The target is a 3-beta hydroxysteroid dehydrogenase/isomerase domain-containing protein from Eumetazoa, or one domain of it: MSAAANDTLVLVTGASGYLASHVVLQLLQKGYRVRGTVRSLKSEKKVKPLRELAENSEHSLELVEADLMEKECWTKAVEGCTYVCHIASPFPNRVPKNEMEIITPAVEGTKTVLAACAKSGTVKRVILTSSIVAVGTIPKKDSNFTEEDWLDPTTAMPYPKSKVLAEKAAWEFHKNLPDSEKFELVTMNPGYIQGPILRGTNCTSLEAISKMLERKMPRLPDICLSIVDVRDVAAAHIAGMTSPKAPGNRYILVSKCCRMLDVAAMLSEEFKSQGYNVPTKRAPRFLVRLASITDPSVKLILPQIGVAAVFSNDKAREELGITFRSVDETMKEMAYSVIDRGFVKKTSKYRGPPSN

The starting design is a 77-residue minibinder: MELSSPEMARQFEKNVEEYEKLMKALRRQKRSGGGDDSSEEVKRLKKRIRKVEKRMQKFIKIYIKFLKLVFFGLDFE

Predicted complex (target, then binder):
């Protein structure tokens, strides 16, 4: 553990979240001092597992209350921090009534945190979590997506639109900072984050694999997902804090673009003898058509059926030194994690993860 | 709904098979009738197809939720 890490305070926003909890864990393991934000310290089921992450670390984890919608709390939240990993997202668990219910909080929440960082006097670099959907969604004809690409927000669905607008707002805010307040800005643009779940965390990503393991969907859409391990995304955030190449840059964080049917086949192979009947058949085209008639928002997914949007991870590998875990390892470990954490029932034949 | 996943899967597969059979029959009937959509046999097949579609509405809603979960991370009821 380096002496520089020992003297360094890092803020992780939304610390109880799936990705954020992995960032907190890795920072503590590297000997950093960590402050995490939560919306309420009264939420024992979120707070207690977070404190447990620090039980064997050299430094305790400091937890503070902060809400992206309340500007006043962020001055204290960033106080004394050298680095800020801004991971917290204002997205609700439900369908918004209109896109501005997602877009406005995403943009304003981002600007609120960055403004506090600019006024801090101590923050040297902000690592902002964005997404590959801020890079692109519909495949390019003859080339892979790179960090040079930006989603066109004018025709985008609400969630991708909120992501690209929030990231653009962050870069514009940063560009307009006076030199005396100018911290360094880096964005991390992860794909579909999978991998093991830490105790006490919950995420929407675990619901998809849980439904596959429980066969809640007997047929799967013919779609491709750009999958990345949560531990590698966390490692990239930390590498982005200290890399001399990172300032001013976006980093795509994707291991591999995989067909969901191929992921399902891998899970079936691993878990069938353990009593899980993972669906491996493609949904017929008429089902997709009927879904799009029933809910028009599904029509925006139709161009992605049967095609792959491929993203280059070269910049993260070359500049941040990230070695991405295989999708096979990531998905199997996630499946074991959701079963062991009780999100999916253990069968009578369940053996658990193989011994190393 | 407390139905087991294997029973739900069987019901879904039966509906898929019936729908595909009816659609094939509808296409065959239209070719035989010179493309006439108003024949009584075409009307009867369309009525049966709509009945199967109605039975599949529960699965269609689950499928929609799954697509949105995967693409948008949104949880719909």

The binder meets the site with two helices and a C-terminal loop. Its first helix lies against target P218, R219, F286 and L287. Its second follows a largely hydrophobic surface, from target L290 and A291 past P221 to I223 and L225, with acidic E207 and D295 alongside. All structures and changes in binding described here come from calculation, not experiment.

Trial 1, Y19→W + I64→E + L69→M, comes out behind the starting design in the prediction. In the second helix, I64 packs against target A291, T294, D295 and V298, whereas glutamate keeps only D295, a like charge that probably repels it. W19 retains target F286, while M69 gives up target T204 and A208.

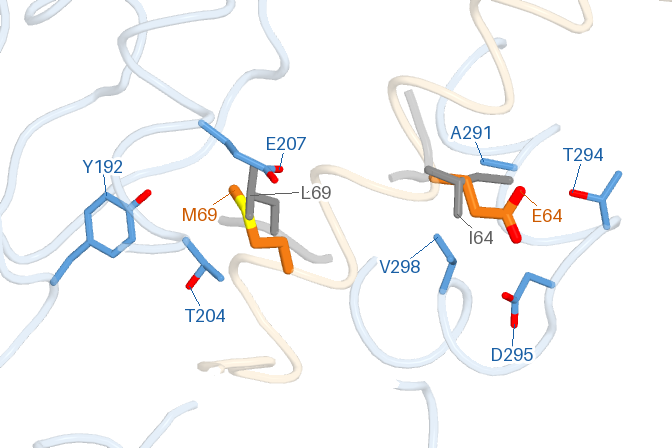
I64→E and L69→M near target D295, V298 and E207, with old side chains gray, new ones orange and target residues blue. In every panel, a dashed line is a polar contact in that particular model; the text follows the consensus of the predictions, so the two can differ.

Trial 2, A9→R + I62→L + F66→I, leaves predicted binding about level. The smaller I66 loses target P221 and M260, but L62 packs more fully against target K211, K216 and M217, perhaps compensating. R9, in the first helix, brings a like charge to target R215.

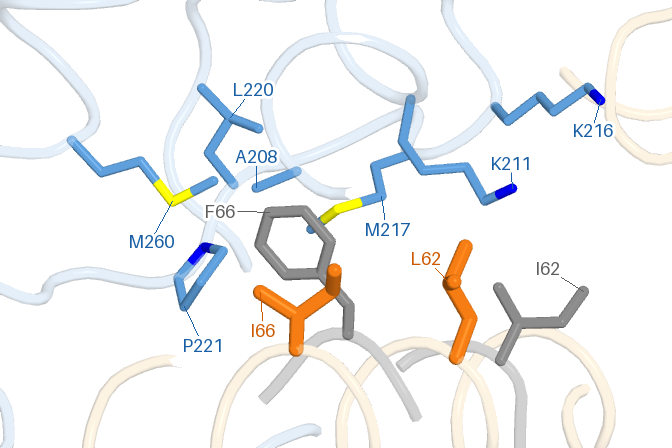
F66→I and I62→L with target K211, M217, P221 and M260.

Trial 3, E20→R + L67→I + V70→Y, is disfavored by the calculation. Y70 gains a hydrogen bond to the backbone of target C224. However, R20 leaves target F286 and approaches the positive R219, while I67 trades target P221 for I301. Either change may outweigh the new bond.

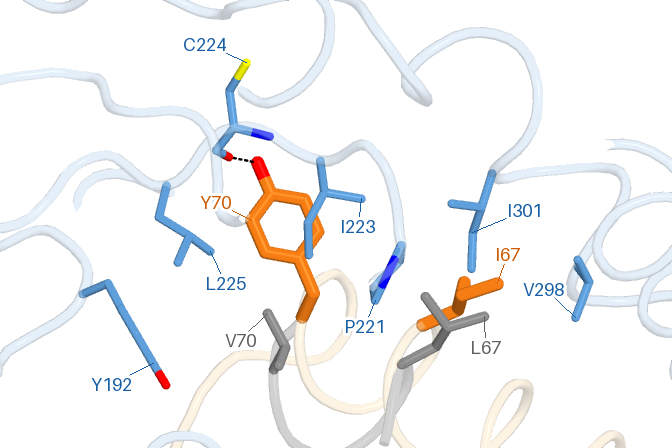
V70→Y and L67→I with target P221, C224 and I301.

Trial 4, A9→T + I60→V + E77→R, is a better predicted binder. Threonine supplies a hydroxyl and hydrogen-bonds to target R215, which alanine only grazes. V60 keeps target L290 and A291, and terminal R77 brushes the region around target Y18 and S89, where glutamate has no stable contact. The hydrogen bond plausibly helps, though no substitution is isolated. All three are carried forward in the best design so far.

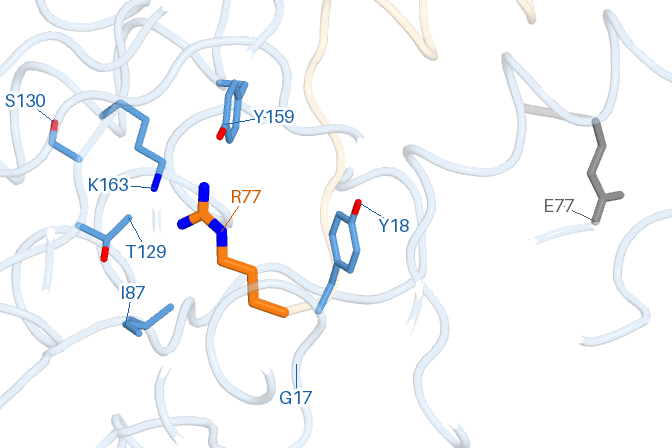
E77→R near target Y18, I87 and T129, with the old binder laid onto the new pose.

Trial 5, E53→N + Y63→E + F66→G, falls far behind in the prediction. No reliable binding arrangement emerges, so only the old contacts can be read. E53 pairs with target R289, Y63 covers target P221, A283 and L287, and F66 covers target A208, M217, P221 and M260. Replacing both rings with a charge and a helix-weakening glycine probably strips the center of the interface.

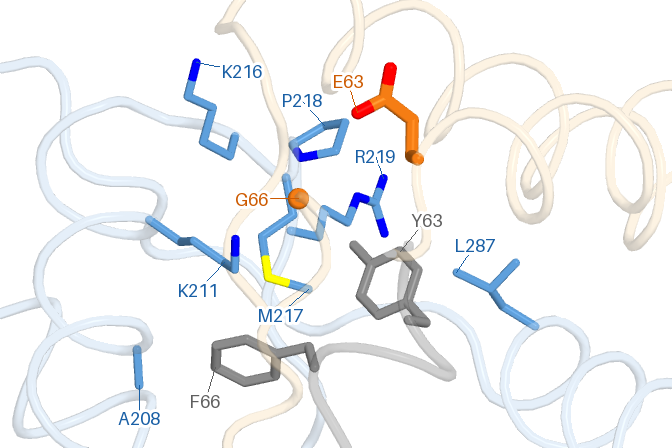
Y63→E and F66→G near target M217 and L287, with the variant laid onto the earlier design's pose.

Trial 6, M8→W + Y19→L + K68→R, gives a poorer predicted binder. The bulky W8 only skims target K216 and P218, against which methionine packs. L19 keeps target F286 but cannot make tyrosine's hydrogen bond to target R289. Since R68 preserves the salt bridge to target D295, the first-helix changes seem the likelier cost.

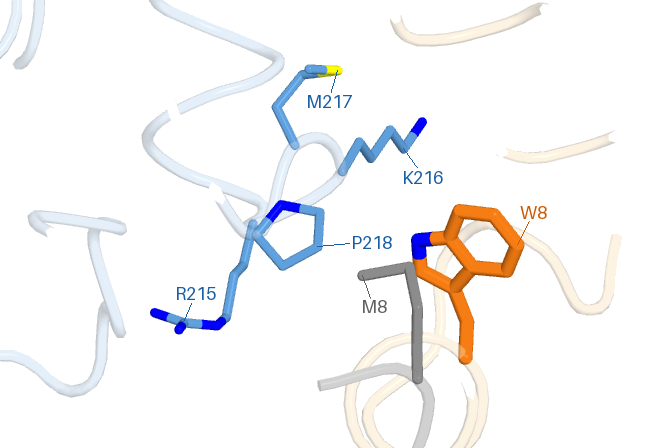
M8→W beside target R215, K216 and P218.

Trial 7, T9→D + Y19→W + L69→M, is neither favored nor disfavored by the calculation. D9 replaces the hydrogen bond to target R215 with a salt bridge, W19 keeps target F286 without bonding to R289, and M69 shifts from target T204 toward K211. That W19 and M69 are tolerated here points to I64→E as the liability in trial 1, although the backgrounds differ.

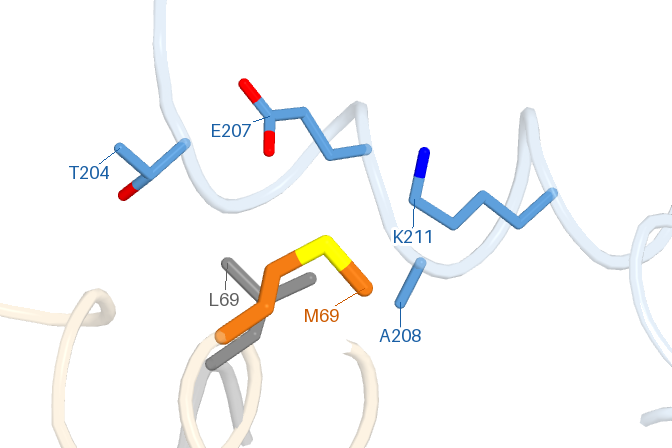
L69→M with target T204, E207, A208 and K211.

Trial 8, F12→E + F59→L + F72→L, comes out behind in the prediction. F12 anchors the first helix on target P218, R219 and L287, whereas glutamate finds no lasting partner, despite the nearby arginine. L59 gains packing on target P218 and L287, and L72 keeps target M157 and I301, so the missing ring at 12 is the likeliest cause.

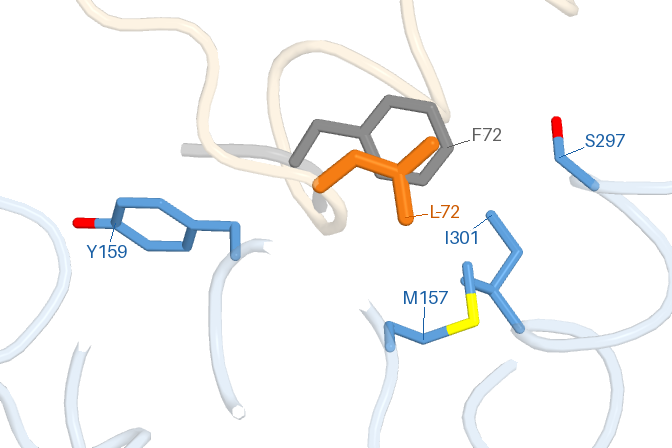
F72→L with target M157 and I301.

With trial 9, S5→P + E53→A + F72→K, the prediction hardly moves. P5 rests on target R215, A53 gives up the salt bridge to target R289, and K72, in the loop, leaves target M157 and I301 for T204. Neither that bridge nor the ring at 72 appears essential.

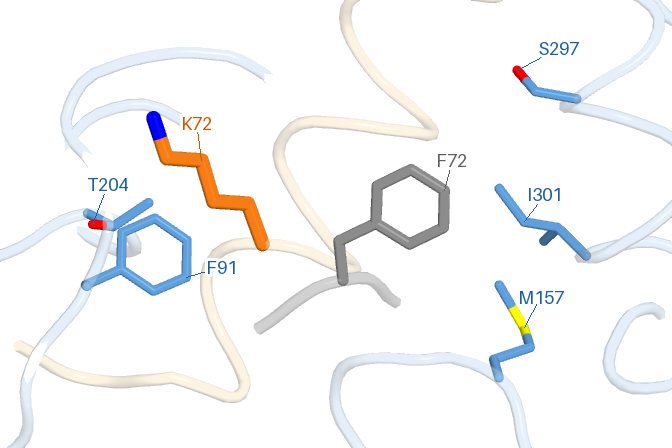
F72→K with target M157, T204 and I301.

The calculation disfavors trial 10, F12→M + Y63→L + K68→I. M12 reaches the same target residues as phenylalanine. L63 gains target V288 but loses A283 and the hydrogen bond to the R219 backbone, while uncharged I68 cannot pair with target D295. Two rings and a salt bridge go together, so their costs cannot be separated.

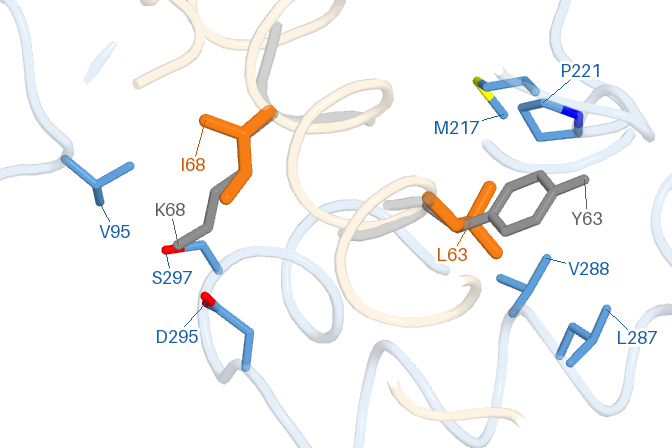
Y63→L and K68→I with target P221, L287 and D295.

Trial 11, F12→Q + I64→L + F71→L, is a much poorer predicted binder. Glutamine, like glutamate before it, makes no steady contact from position 12, which suggests that this spot needs a nonpolar side chain. Smaller losses in the second helix may add to the effect: L64 lets go of target T294, and L71 of target Q304.

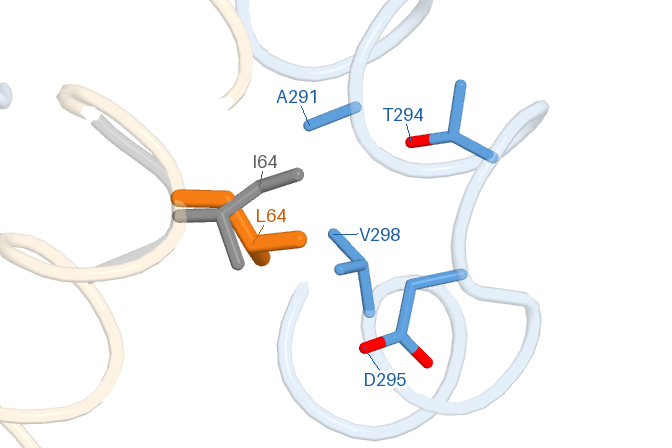
I64→L with target A291, T294, D295 and V298.

Trial 12, F66→W + F71→I + F76→N, trails in the prediction. W66 exchanges target A208 and M217 for K211, M212 and L220, and position 76 makes only glancing contact either way. I71 keeps target I301 but loses I223 and Q304. As in trial 11, an aliphatic side chain covers less than phenylalanine, a possible source of the decline.

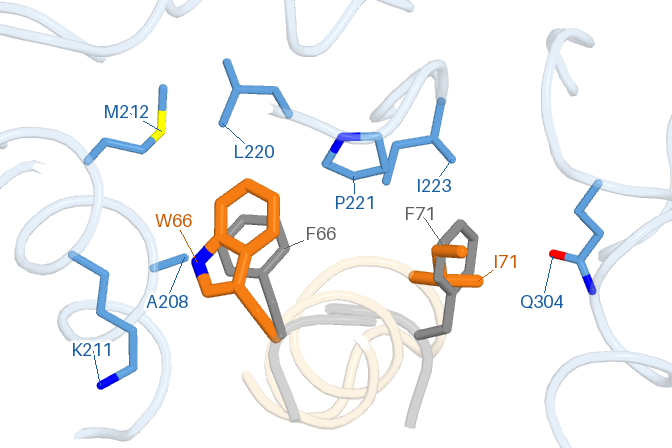
F66→W and F71→I with target M212, L220, I223 and Q304.

Trial 13, Y63→F + L69→N + F76→W, is about as good a predicted binder as the best design so far. Without the hydroxyl, F63 loses the bond to the target R219 backbone but adds packing on V288 and A291. N69 replaces packing with hydrogen bonds to target T204 and E207, and W76 merely brushes target Y159. These look like even trades.

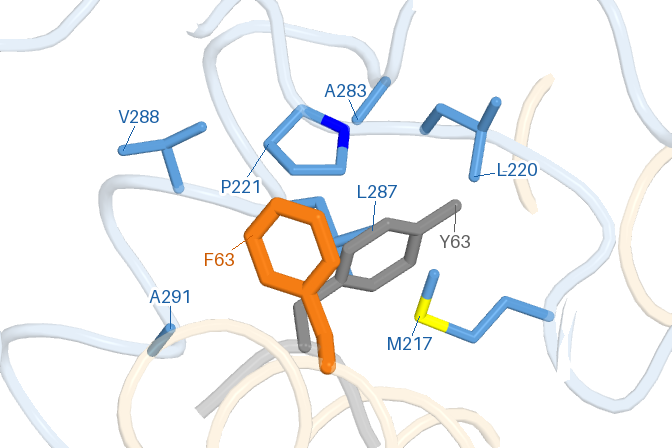
Y63→F with target P221, L287, V288 and A291.

Trial 14, E20→Y + Y63→F + V70→F, comes out ahead in the prediction. Y20 packs on target P284 and F286, where glutamate only grazes P284. F70 keeps valine's contacts with target I223 and L225 and extends to Y192, A208 and M260. F63 packs as in trial 13, which was level, so the gain more likely comes from the new rings at 20, 70 or both. All three substitutions are retained.

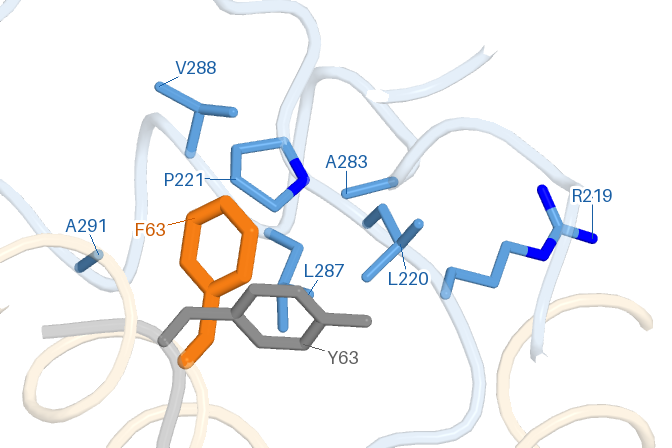
Y63→F with target R219, L287, V288 and A291.

Trial 15, V60→W + F63→Y + L67→I, is strongly disfavored by the calculation. W60 loses valine's contacts with target L287 and A291, and binder Y20, Q57 and I64 also shed contacts, suggesting that tryptophan is too large to let the helices settle. Y63 loses target A291 but is present in earlier best designs. I67 keeps target P221 and I301, although it also appears in the unfavorable trial 3.

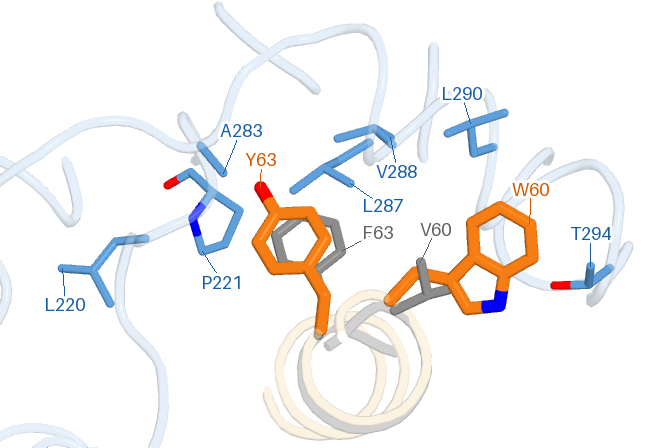
F63→Y and V60→W with target L287, L290 and T294.

Trial 16, L74→K + F76→L + R77→D, makes little predicted difference. In the terminal loop, K74 adds target F91, T204 and a hydrogen bond to the N93 backbone. L76 loses target Y192. D77 gives up arginine's backbone bonds to target I87 and T129 but escapes the like charge of K163. The tail seems able to exchange contacts at little cost.

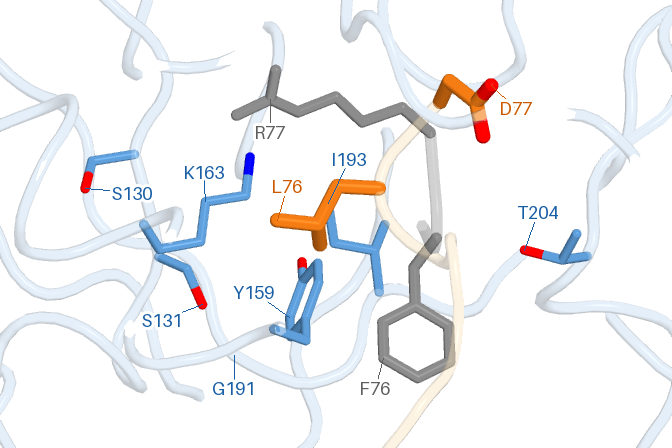
R77→D and F76→L near target Y159, K163 and I193.

The best design overall is that of trial 14, a better predicted binder than the start, carrying A9→T + E20→Y + I60→V + Y63→F + V70→F + E77→R: MELSSPEMTRQFEKNVEEYYKLMKALRRQKRSGGGDDSSEEVKRLKKRIRKVEKRMQKFVKIFIKFLKLFFFGLDFR

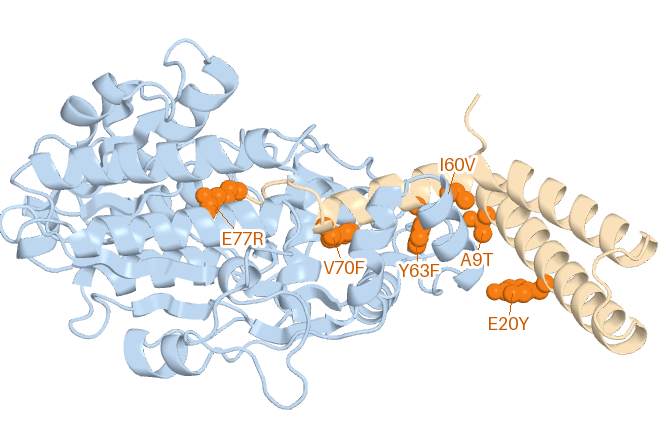
The whole final complex, with the target pale blue, the binder pale orange and side chains that differ from the start as orange spheres.

For this target, the predictions favor broad hydrophobic coverage with aromatic rings. Binder F12 sits on target P218 and L287, a ring at 63 on target P221 and A283, and F71 on target I223 and I301. The best design adds Y20 against target P284 and F286, and F70 against target Y192 and L225. Position 66 suits a sizable hydrophobe, while 60 and 64 suit valine or isoleucine near target A291. At the margins, the favored designs offer target R215 a hydrogen-bonding or acidic partner at 9 and target D295 a positive charge at 68. Positions 53, 69 and 72 and the tail appear permissive.

Although each was tried only in combination, the changes to avoid in the predictions are polar residues at 12, acids at 63 or 64, glycine at 66, tryptophan at 8 or 60, isoleucine at 67 and smaller side chains at 71.